# Minibinder variants against a Bacteroidota OST-HTH/LOTUS domain-containing protein

Target, an OST-HTH/LOTUS domain-containing protein from Bacteroidota (possibly a single domain of it): KKSSKANYDKITSKDIQLISQTIEDLADDDGWAFLGDVGSLLQKKQPNFDSRNYGFAKLTPLISSIDTFEIDKRESGNGRFKLVYVRIQEKKTKKHSRRKRTV

Starting minibinder: PEEDEALDAGLPPAERRERRLLRGIARQYGMDKYDRRTWARLLAAPSVEAMEDILERYIRENPQ

The two are predicted to dock like this:
Amino acid sequence: KKSSKANYDKITSKDIQLISQTIEDLADDDGWAFLGDVGSLLQKKQPNFDSRNYGFAKLTPLISSIDTFEIDKRESGNGRFKLVYVRIQEKKTKKHSRRKRTV
Amino acid sequence: PEEDEALDAGLPPAERRERRLLRGIARQYGMDKYDRRTWARLLAAPSVEAMEDILERYIRENPQ
């Protein structure tokens, strides 16, 4: 990258929390939120939020860089477009959760 | 700038959903931030098909 040392912000836990809350606000019953809506609501919650601040031209690669989130690319009904959905990755590990709270 | 959906008032529910989806896709590509003129055309499009045509050309001209 030609200016990799420019003033790019680093993704913080606060940023991840903001994104997570935004996804939860928009998620369907399966936890998936349409990234286009997430981007719009993020801007309303924090007007200075922009993926370019972190060195990403678009929001999708920014979200993909964060292990907390899962991306699902779906095709539109007529196949003309890719729809990007995002979900908080529920669990990366089962050794912490007992699947259910114990009986 | 938030009430893009007000432009869809009176449209059938399925069409309103499709238009909202297409606006979201345009936002994925940054159209609303980086190409305000095309964004305005998208919002004013007379049909879902017109929106799709605008969006498809934009994506072709602005690849990932």

All structures and binding effects here are model predictions, not experimental findings.

## Helix 2 and the binder's loops

Is a variant with the binder mutations p.Tyr34Trp and p.Asn62Trp expected to keep, gain or lose binding?

Prediction: Likely to lose binding relative to the parent, the best design so far, which stays in place. In the parent's loops, Tyr34 hydrogen-bonds to and rests against target Arg52, while Asn62 only grazes target Lys58. The variant cannot be placed reliably. Losing the tyrosine hydroxyl or adding two bulky rings could be responsible.

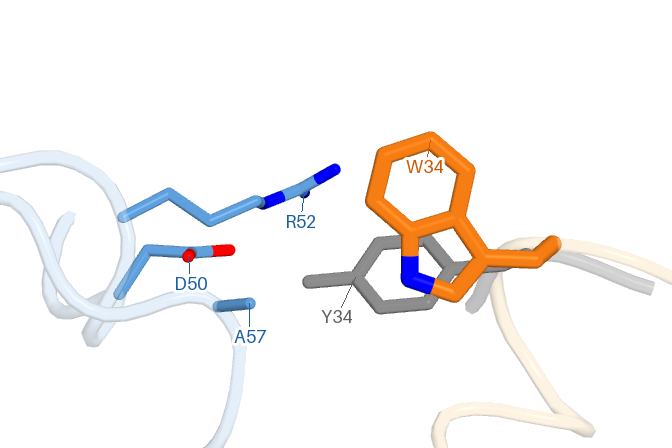
Binder p.Tyr34Trp near target Asp50, Arg52 and Ala57, with the old side chain gray, the new one orange and target residues blue. In every panel, a dashed line is a polar contact in that particular model; only those that persist from model to model count as bonds in the text.

If we introduced p.Leu21Gln and p.Ile25Phe, should we expect the binder to improve?

Prediction: No, expect a steep decline. From helix 2, Leu21 contacts target Phe34 and Leu83, and Ile25 contacts target Phe81 and Leu83. No dependable pose emerges for the variant. A polar amide may suit this hydrophobic patch poorly, or the larger ring may crowd it.

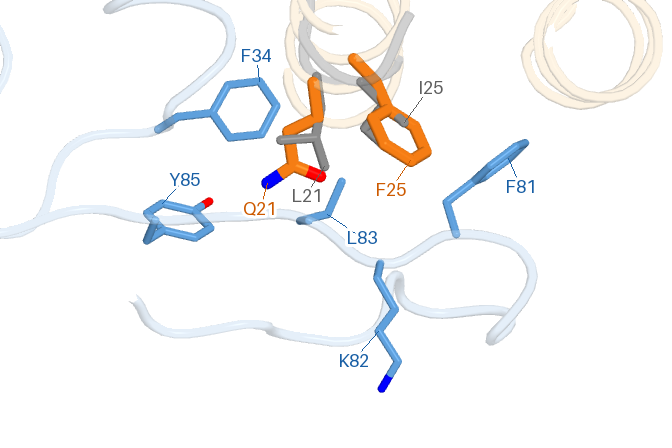
Binder p.Leu21Gln and p.Ile25Phe beside target Phe34, Phe81 and Leu83.

Will the target be bound less tightly after p.Gln64Asp?

Prediction: No, about equally tightly, so the parent stays. At the binder's C-terminus, Gln64 lies against target Lys58, and aspartate turns that contact into a salt bridge. Binder Lys33 also gains a hydrogen bond to the target's Phe49 backbone. The contacts do not explain why these additions bring no clear benefit.

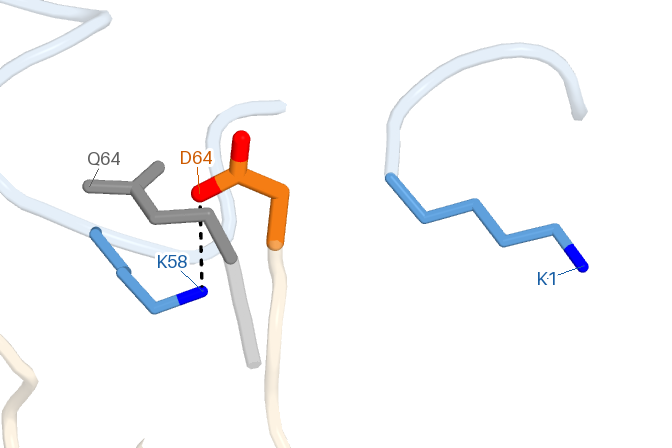
Binder p.Gln64Asp with target Lys1 and Lys58.

## The loop leaving helix 2

Would you classify the p.Tyr29Asn and p.Gly30Glu variant as affinity-enhancing, affinity-reducing or neutral?

Prediction: Strongly affinity-enhancing, and it becomes the parent. Tyr29, at the end of helix 2, leans on target Lys58, which the smaller asparagine only brushes. In the loop, Gly30 has no lasting contact, whereas glutamate nestles against target Leu59 and hydrogen-bonds to its backbone. This new anchor may help, but the two mutations cannot be credited separately.

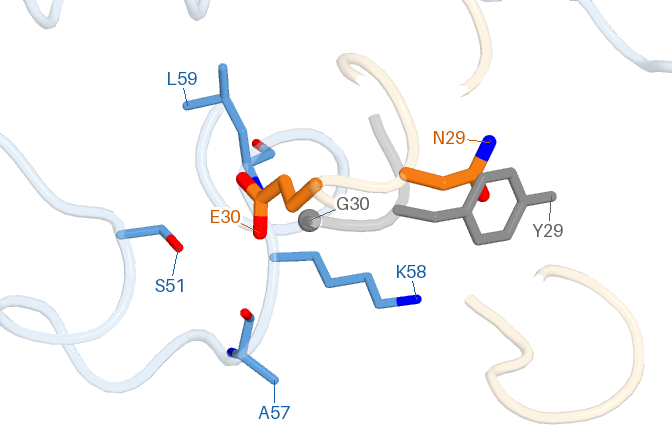
Binder p.Tyr29Asn and p.Gly30Glu near target Ser51, Lys58 and Leu59.

Which direction does binding move with p.Glu30Asp?

Prediction: Downward, so Glu30 stays. Aspartate keeps both interactions with target Leu59 and also touches target Lys58, while binder Tyr34 gains a hydrogen bond to target Ser51. These contacts do not account for the decline. Perhaps the longer glutamate reaches the backbone with less strain.

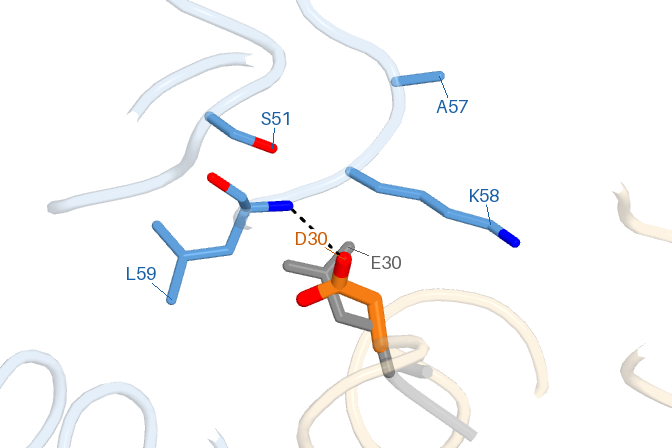
Binder p.Glu30Asp near target Ser51, Lys58 and Leu59.

Is the p.Asp32Tyr variant expected to keep, gain or lose binding?

Prediction: Likely to gain binding, and it is the new parent. Asp32, in the same loop, makes no persistent contact with the target. Tyrosine settles against Gln43 on a target helix, so its broad ring plausibly covers surface that the short carboxylate leaves unused.

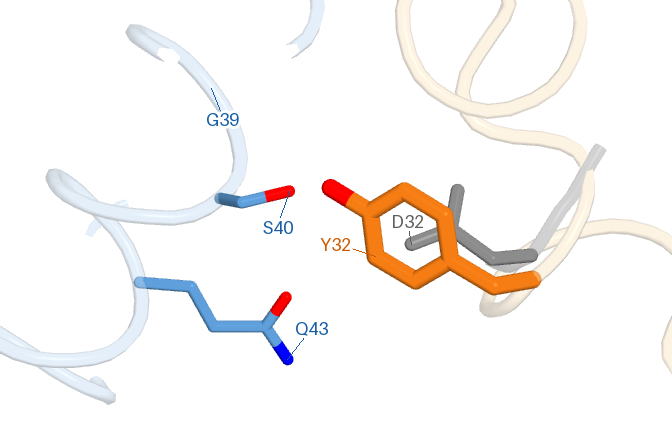
Binder p.Asp32Tyr beside target Gly39, Ser40 and Gln43.

## Helix 4 and the C-terminus

If we introduced p.Leu55Trp and p.Gln64Arg, should we expect an improvement?

Prediction: No, expect a large decline. Leu55 in helix 4 sits against target Phe81, and in this parent Gln64 touches target Thr60. The variant has no trustworthy pose. Tryptophan may overfill the space beside Phe81, or arginine may be repelled by target Lys58.

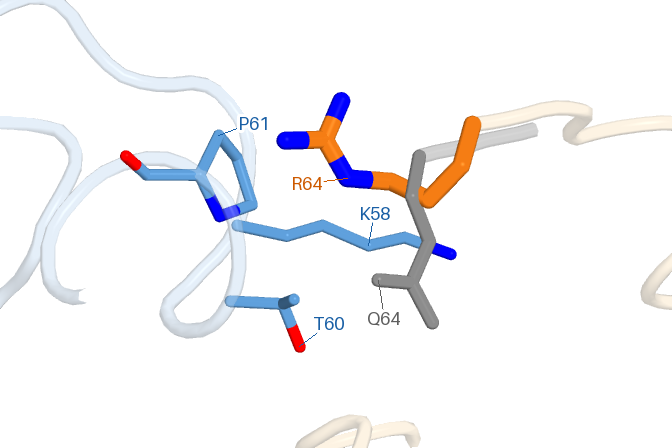
Binder p.Gln64Arg, laid onto the parent's pose, near target Lys58, Thr60 and Pro61.

## Helix 2 and neighbouring contacts

Will the target be bound less tightly after p.Gln28Arg?

Prediction: Yes, much less tightly. From helix 2, Gln28 fits against target Phe34, Leu35, Leu83 and Val84, and hydrogen-bonds to the strand backbone at Lys82 and Val84. Arginine retains only the Leu35 and Val84 packing and the Lys82 bond. Binder Leu21 gains contact with target Phe34, but binder Arg27, Glu30 and Tyr34 each lose an interaction. Arginine's side chain donates hydrogen bonds without accepting them, so it probably cannot replace the amide.

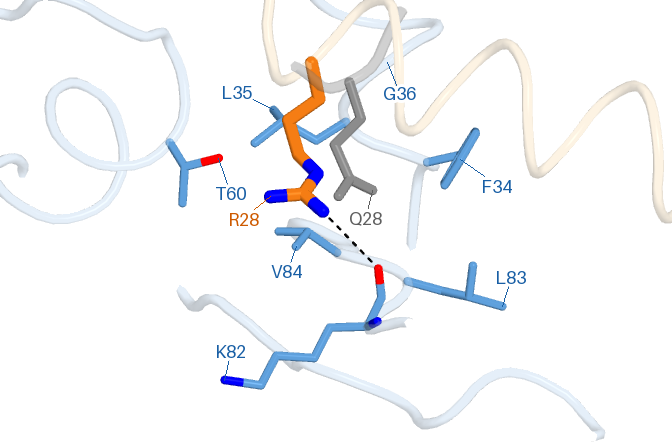
Binder p.Gln28Arg among target Phe34, Leu35, Lys82, Leu83 and Val84.

Is p.Tyr34Gly best classified as affinity-enhancing, affinity-reducing or neutral?

Prediction: Strongly affinity-reducing. In this parent, loop residue Tyr34 hydrogen-bonds to target Asp50 and lies along target Arg52. Glycine holds neither contact, and binder Gln28 also loses touch with target Leu35. Removing the ring and hydroxyl probably takes away an anchor and may loosen the loop.

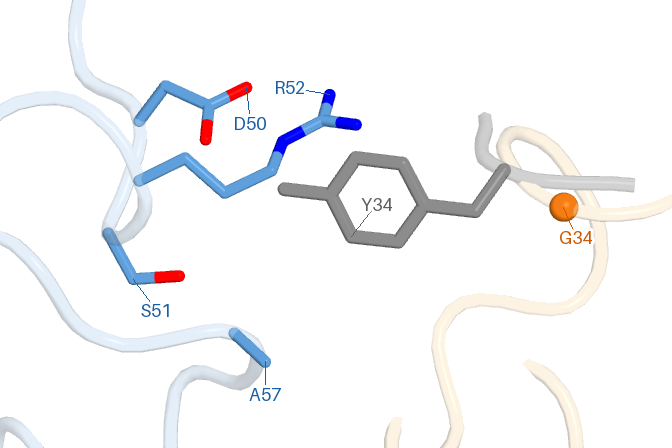
Binder p.Tyr34Gly near target Asp50, Ser51 and Arg52.

Which direction does binding move with p.Gln28Met?

Prediction: Sharply downward, with no reliable pose. Methionine roughly matches glutamine in length but lacks the amide that bonds to the target backbone at Lys82 and Val84. Filling the space is apparently not enough.

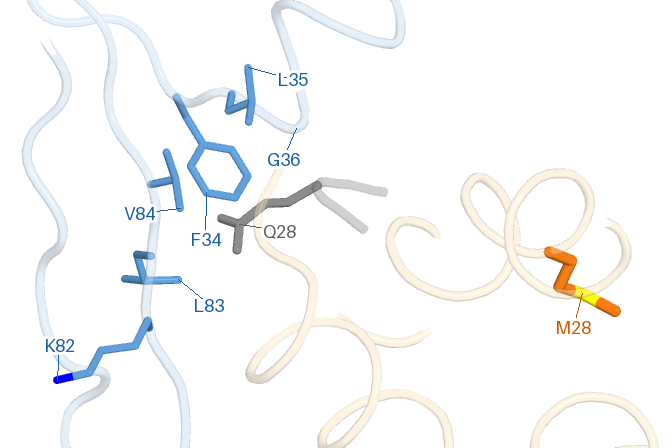
Binder p.Gln28Met, laid onto the parent's pose, near target Phe34, Lys82 and Val84.

Should the p.Glu30Gly and p.Glu52Met variant keep, gain or lose binding?

Prediction: Likely to lose a great deal. Glycine removes Glu30's proximity to the like-charged target Asp50, but also its bond to the target's Leu59 backbone. In helix 4, methionine preserves Glu52's packing against target Arg80 and Phe81, yet gives up the Arg80 salt bridge and a hydrogen bond to target Asn78. Binder Arg27 and Lys33 pick up contacts, while binder Gln28 slips off target Phe34 and Leu35. Either lost carboxylate could matter.

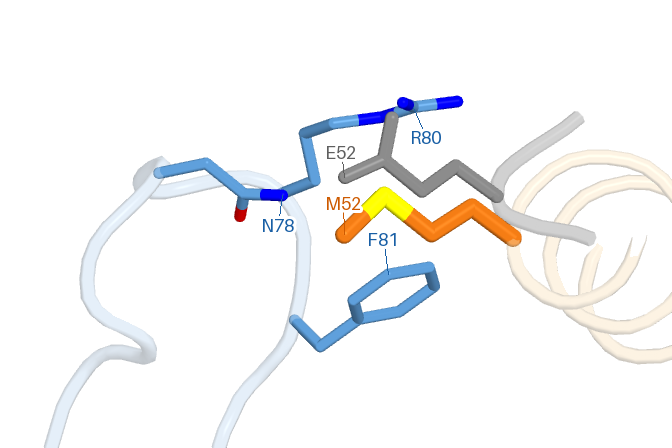
Binder p.Glu52Met beside target Asn78, Arg80 and Phe81.

If we introduced p.Gln28Asn, should we expect the binder to improve?

Prediction: No, expect a major decline. Asparagine keeps the amide but is one methylene shorter, and of glutamine's contacts only the one with target Leu35 survives. Binder Tyr34 trades its bond to target Asp50 for one to the Ala57 backbone, and binder Glu30 now touches target Lys58. The amide seemingly needs glutamine's reach to meet the strand.

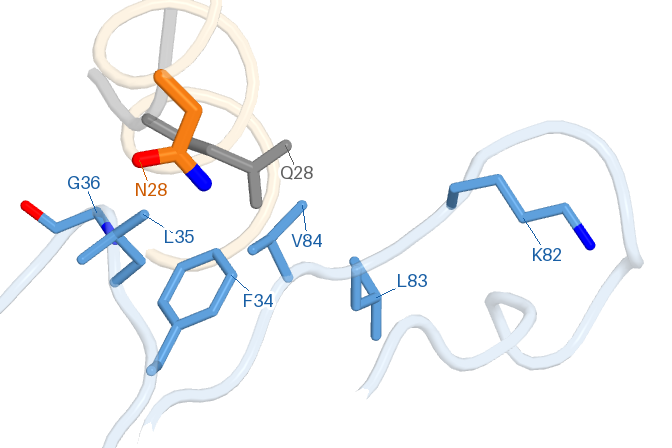
Binder p.Gln28Asn near target Leu35, Lys82 and Val84.

Will the target be bound less tightly after p.Gln28Leu?

Prediction: Yes, far less tightly, and no credible pose is found. Leucine might seem to suit Gln28's hydrophobic neighbours on the target, but its side chain cannot hydrogen-bond to the strand. All four substitutions suggest that this site needs both the amide and its reach, and Gln28 stays.

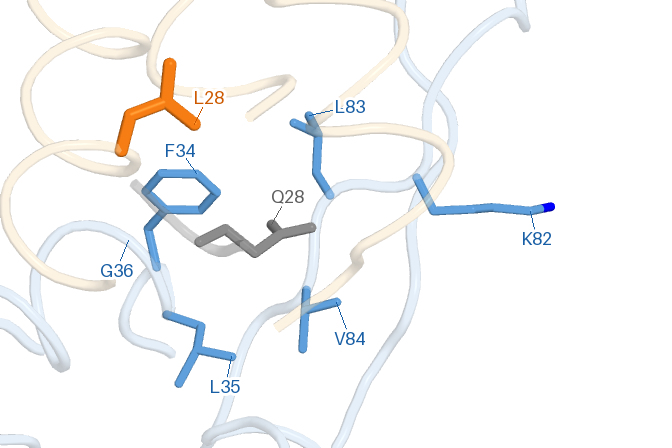
Binder p.Gln28Leu, laid onto the parent's pose, among target Phe34, Leu35, Leu83 and Val84.

## Helix 4, the tail and helix 2

Is the p.Glu52Asp and p.Ile59Thr variant affinity-enhancing, affinity-reducing or neutral?

Prediction: Affinity-reducing, so the parent stays. In helix 4, aspartate keeps Glu52's hydrogen bond to target Asn78, salt bridge to Arg80 and contact with Phe81, but no longer packs along Arg80. Threonine hardly reaches Phe81, which Ile59 presses against. Binder Asp53 also loses its Arg80 salt bridge. Both side chains shrink, and either could loosen the grip on this target loop.

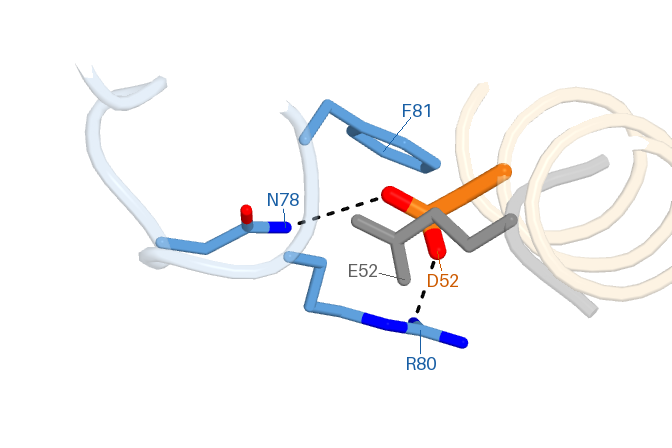
Binder p.Glu52Asp beside target Asn78, Arg80 and Phe81.

Which direction does binding move with p.Gln64Asp in the present parent?

Prediction: Upward, and the mutation is carried forward. The terminal glutamine touches target Thr60, whereas aspartate forms a salt bridge with target Lys58 and rests on Pro61. The same bridge brings no clear gain in the starting design, so the benefit seems to depend on context, perhaps on the added Pro61 contact or on replacing binder Tyr29 beside Lys58.

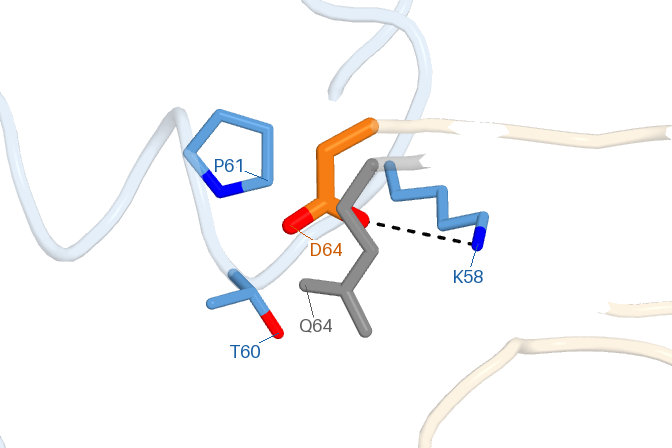
Binder p.Gln64Asp near target Lys58, Thr60 and Pro61.

Is the p.Gly24Asp variant expected to keep, gain or lose binding?

Prediction: Likely to keep it about unchanged, so Gly24 stays. This helix 2 glycine only skims target Phe34 and Gly36, while aspartate lies against Phe34. A carboxylate is a poor partner for an aromatic ring, which may offset the extra contact.

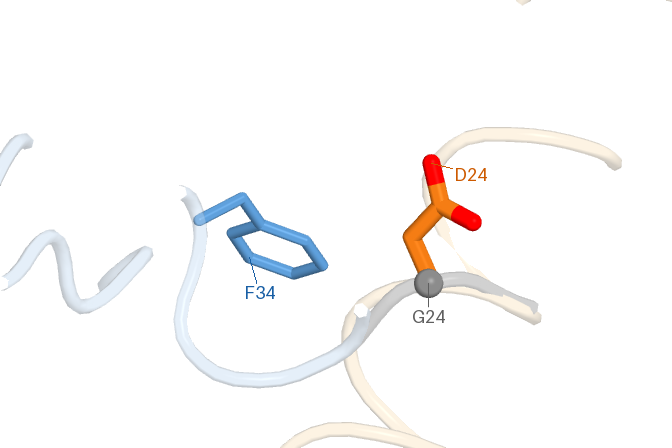
Binder p.Gly24Asp beside target Phe34.

## The whole interface

The best design carries p.Tyr29Asn, p.Gly30Glu, p.Asp32Tyr and p.Gln64Asp. It is predicted to bind far better than the starting design, and its interface is modelled with confidence.

Final sequence: PEEDEALDAGLPPAERRERRLLRGIARQNEMYKYDRRTWARLLAAPSVEAMEDILERYIRENPD

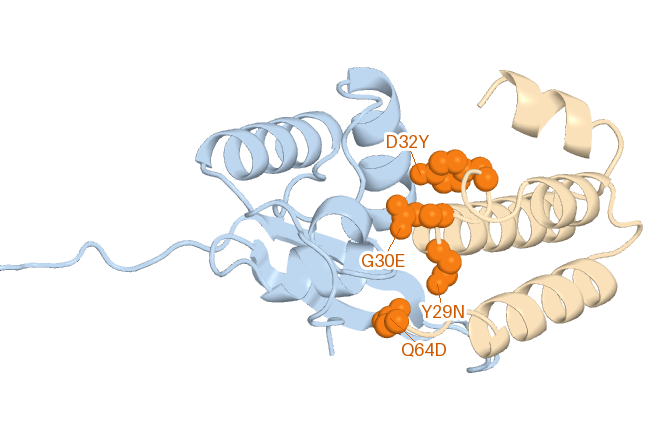
The final complex, with the target pale blue, the binder pale orange and side chains that differ from the start as orange spheres.

The predictions favor glutamine at binder position 28, bonding to the target backbone at Lys82 and Val84. Around it, they favor aliphatic side chains at binder positions 21, 22, 25, 55 and 59 to cover target Phe81 and Leu83. Binder Glu52, Asp53 and Glu56 supply acidic partners for target Arg80, although the evidence on helix 4 comes only from paired mutations.

In the binder's central loop, the models favor Glu30 at the target's Leu59 backbone, Tyr32 against target Gln43, and Tyr34 against target Asp50 and Arg52. Target Lys58 takes a hydrogen bond from binder Asn29 and a salt bridge from binder Asp64, whose benefit depends on the surrounding design.

The predictions argue against replacing binder Gln28, shortening Glu30 or stripping away the Tyr34 side chain. Less certainly, they discourage bulkier or more polar residues against the target's hydrophobic patch, loss of the acid at binder position 52, and positive charge near target Lys58.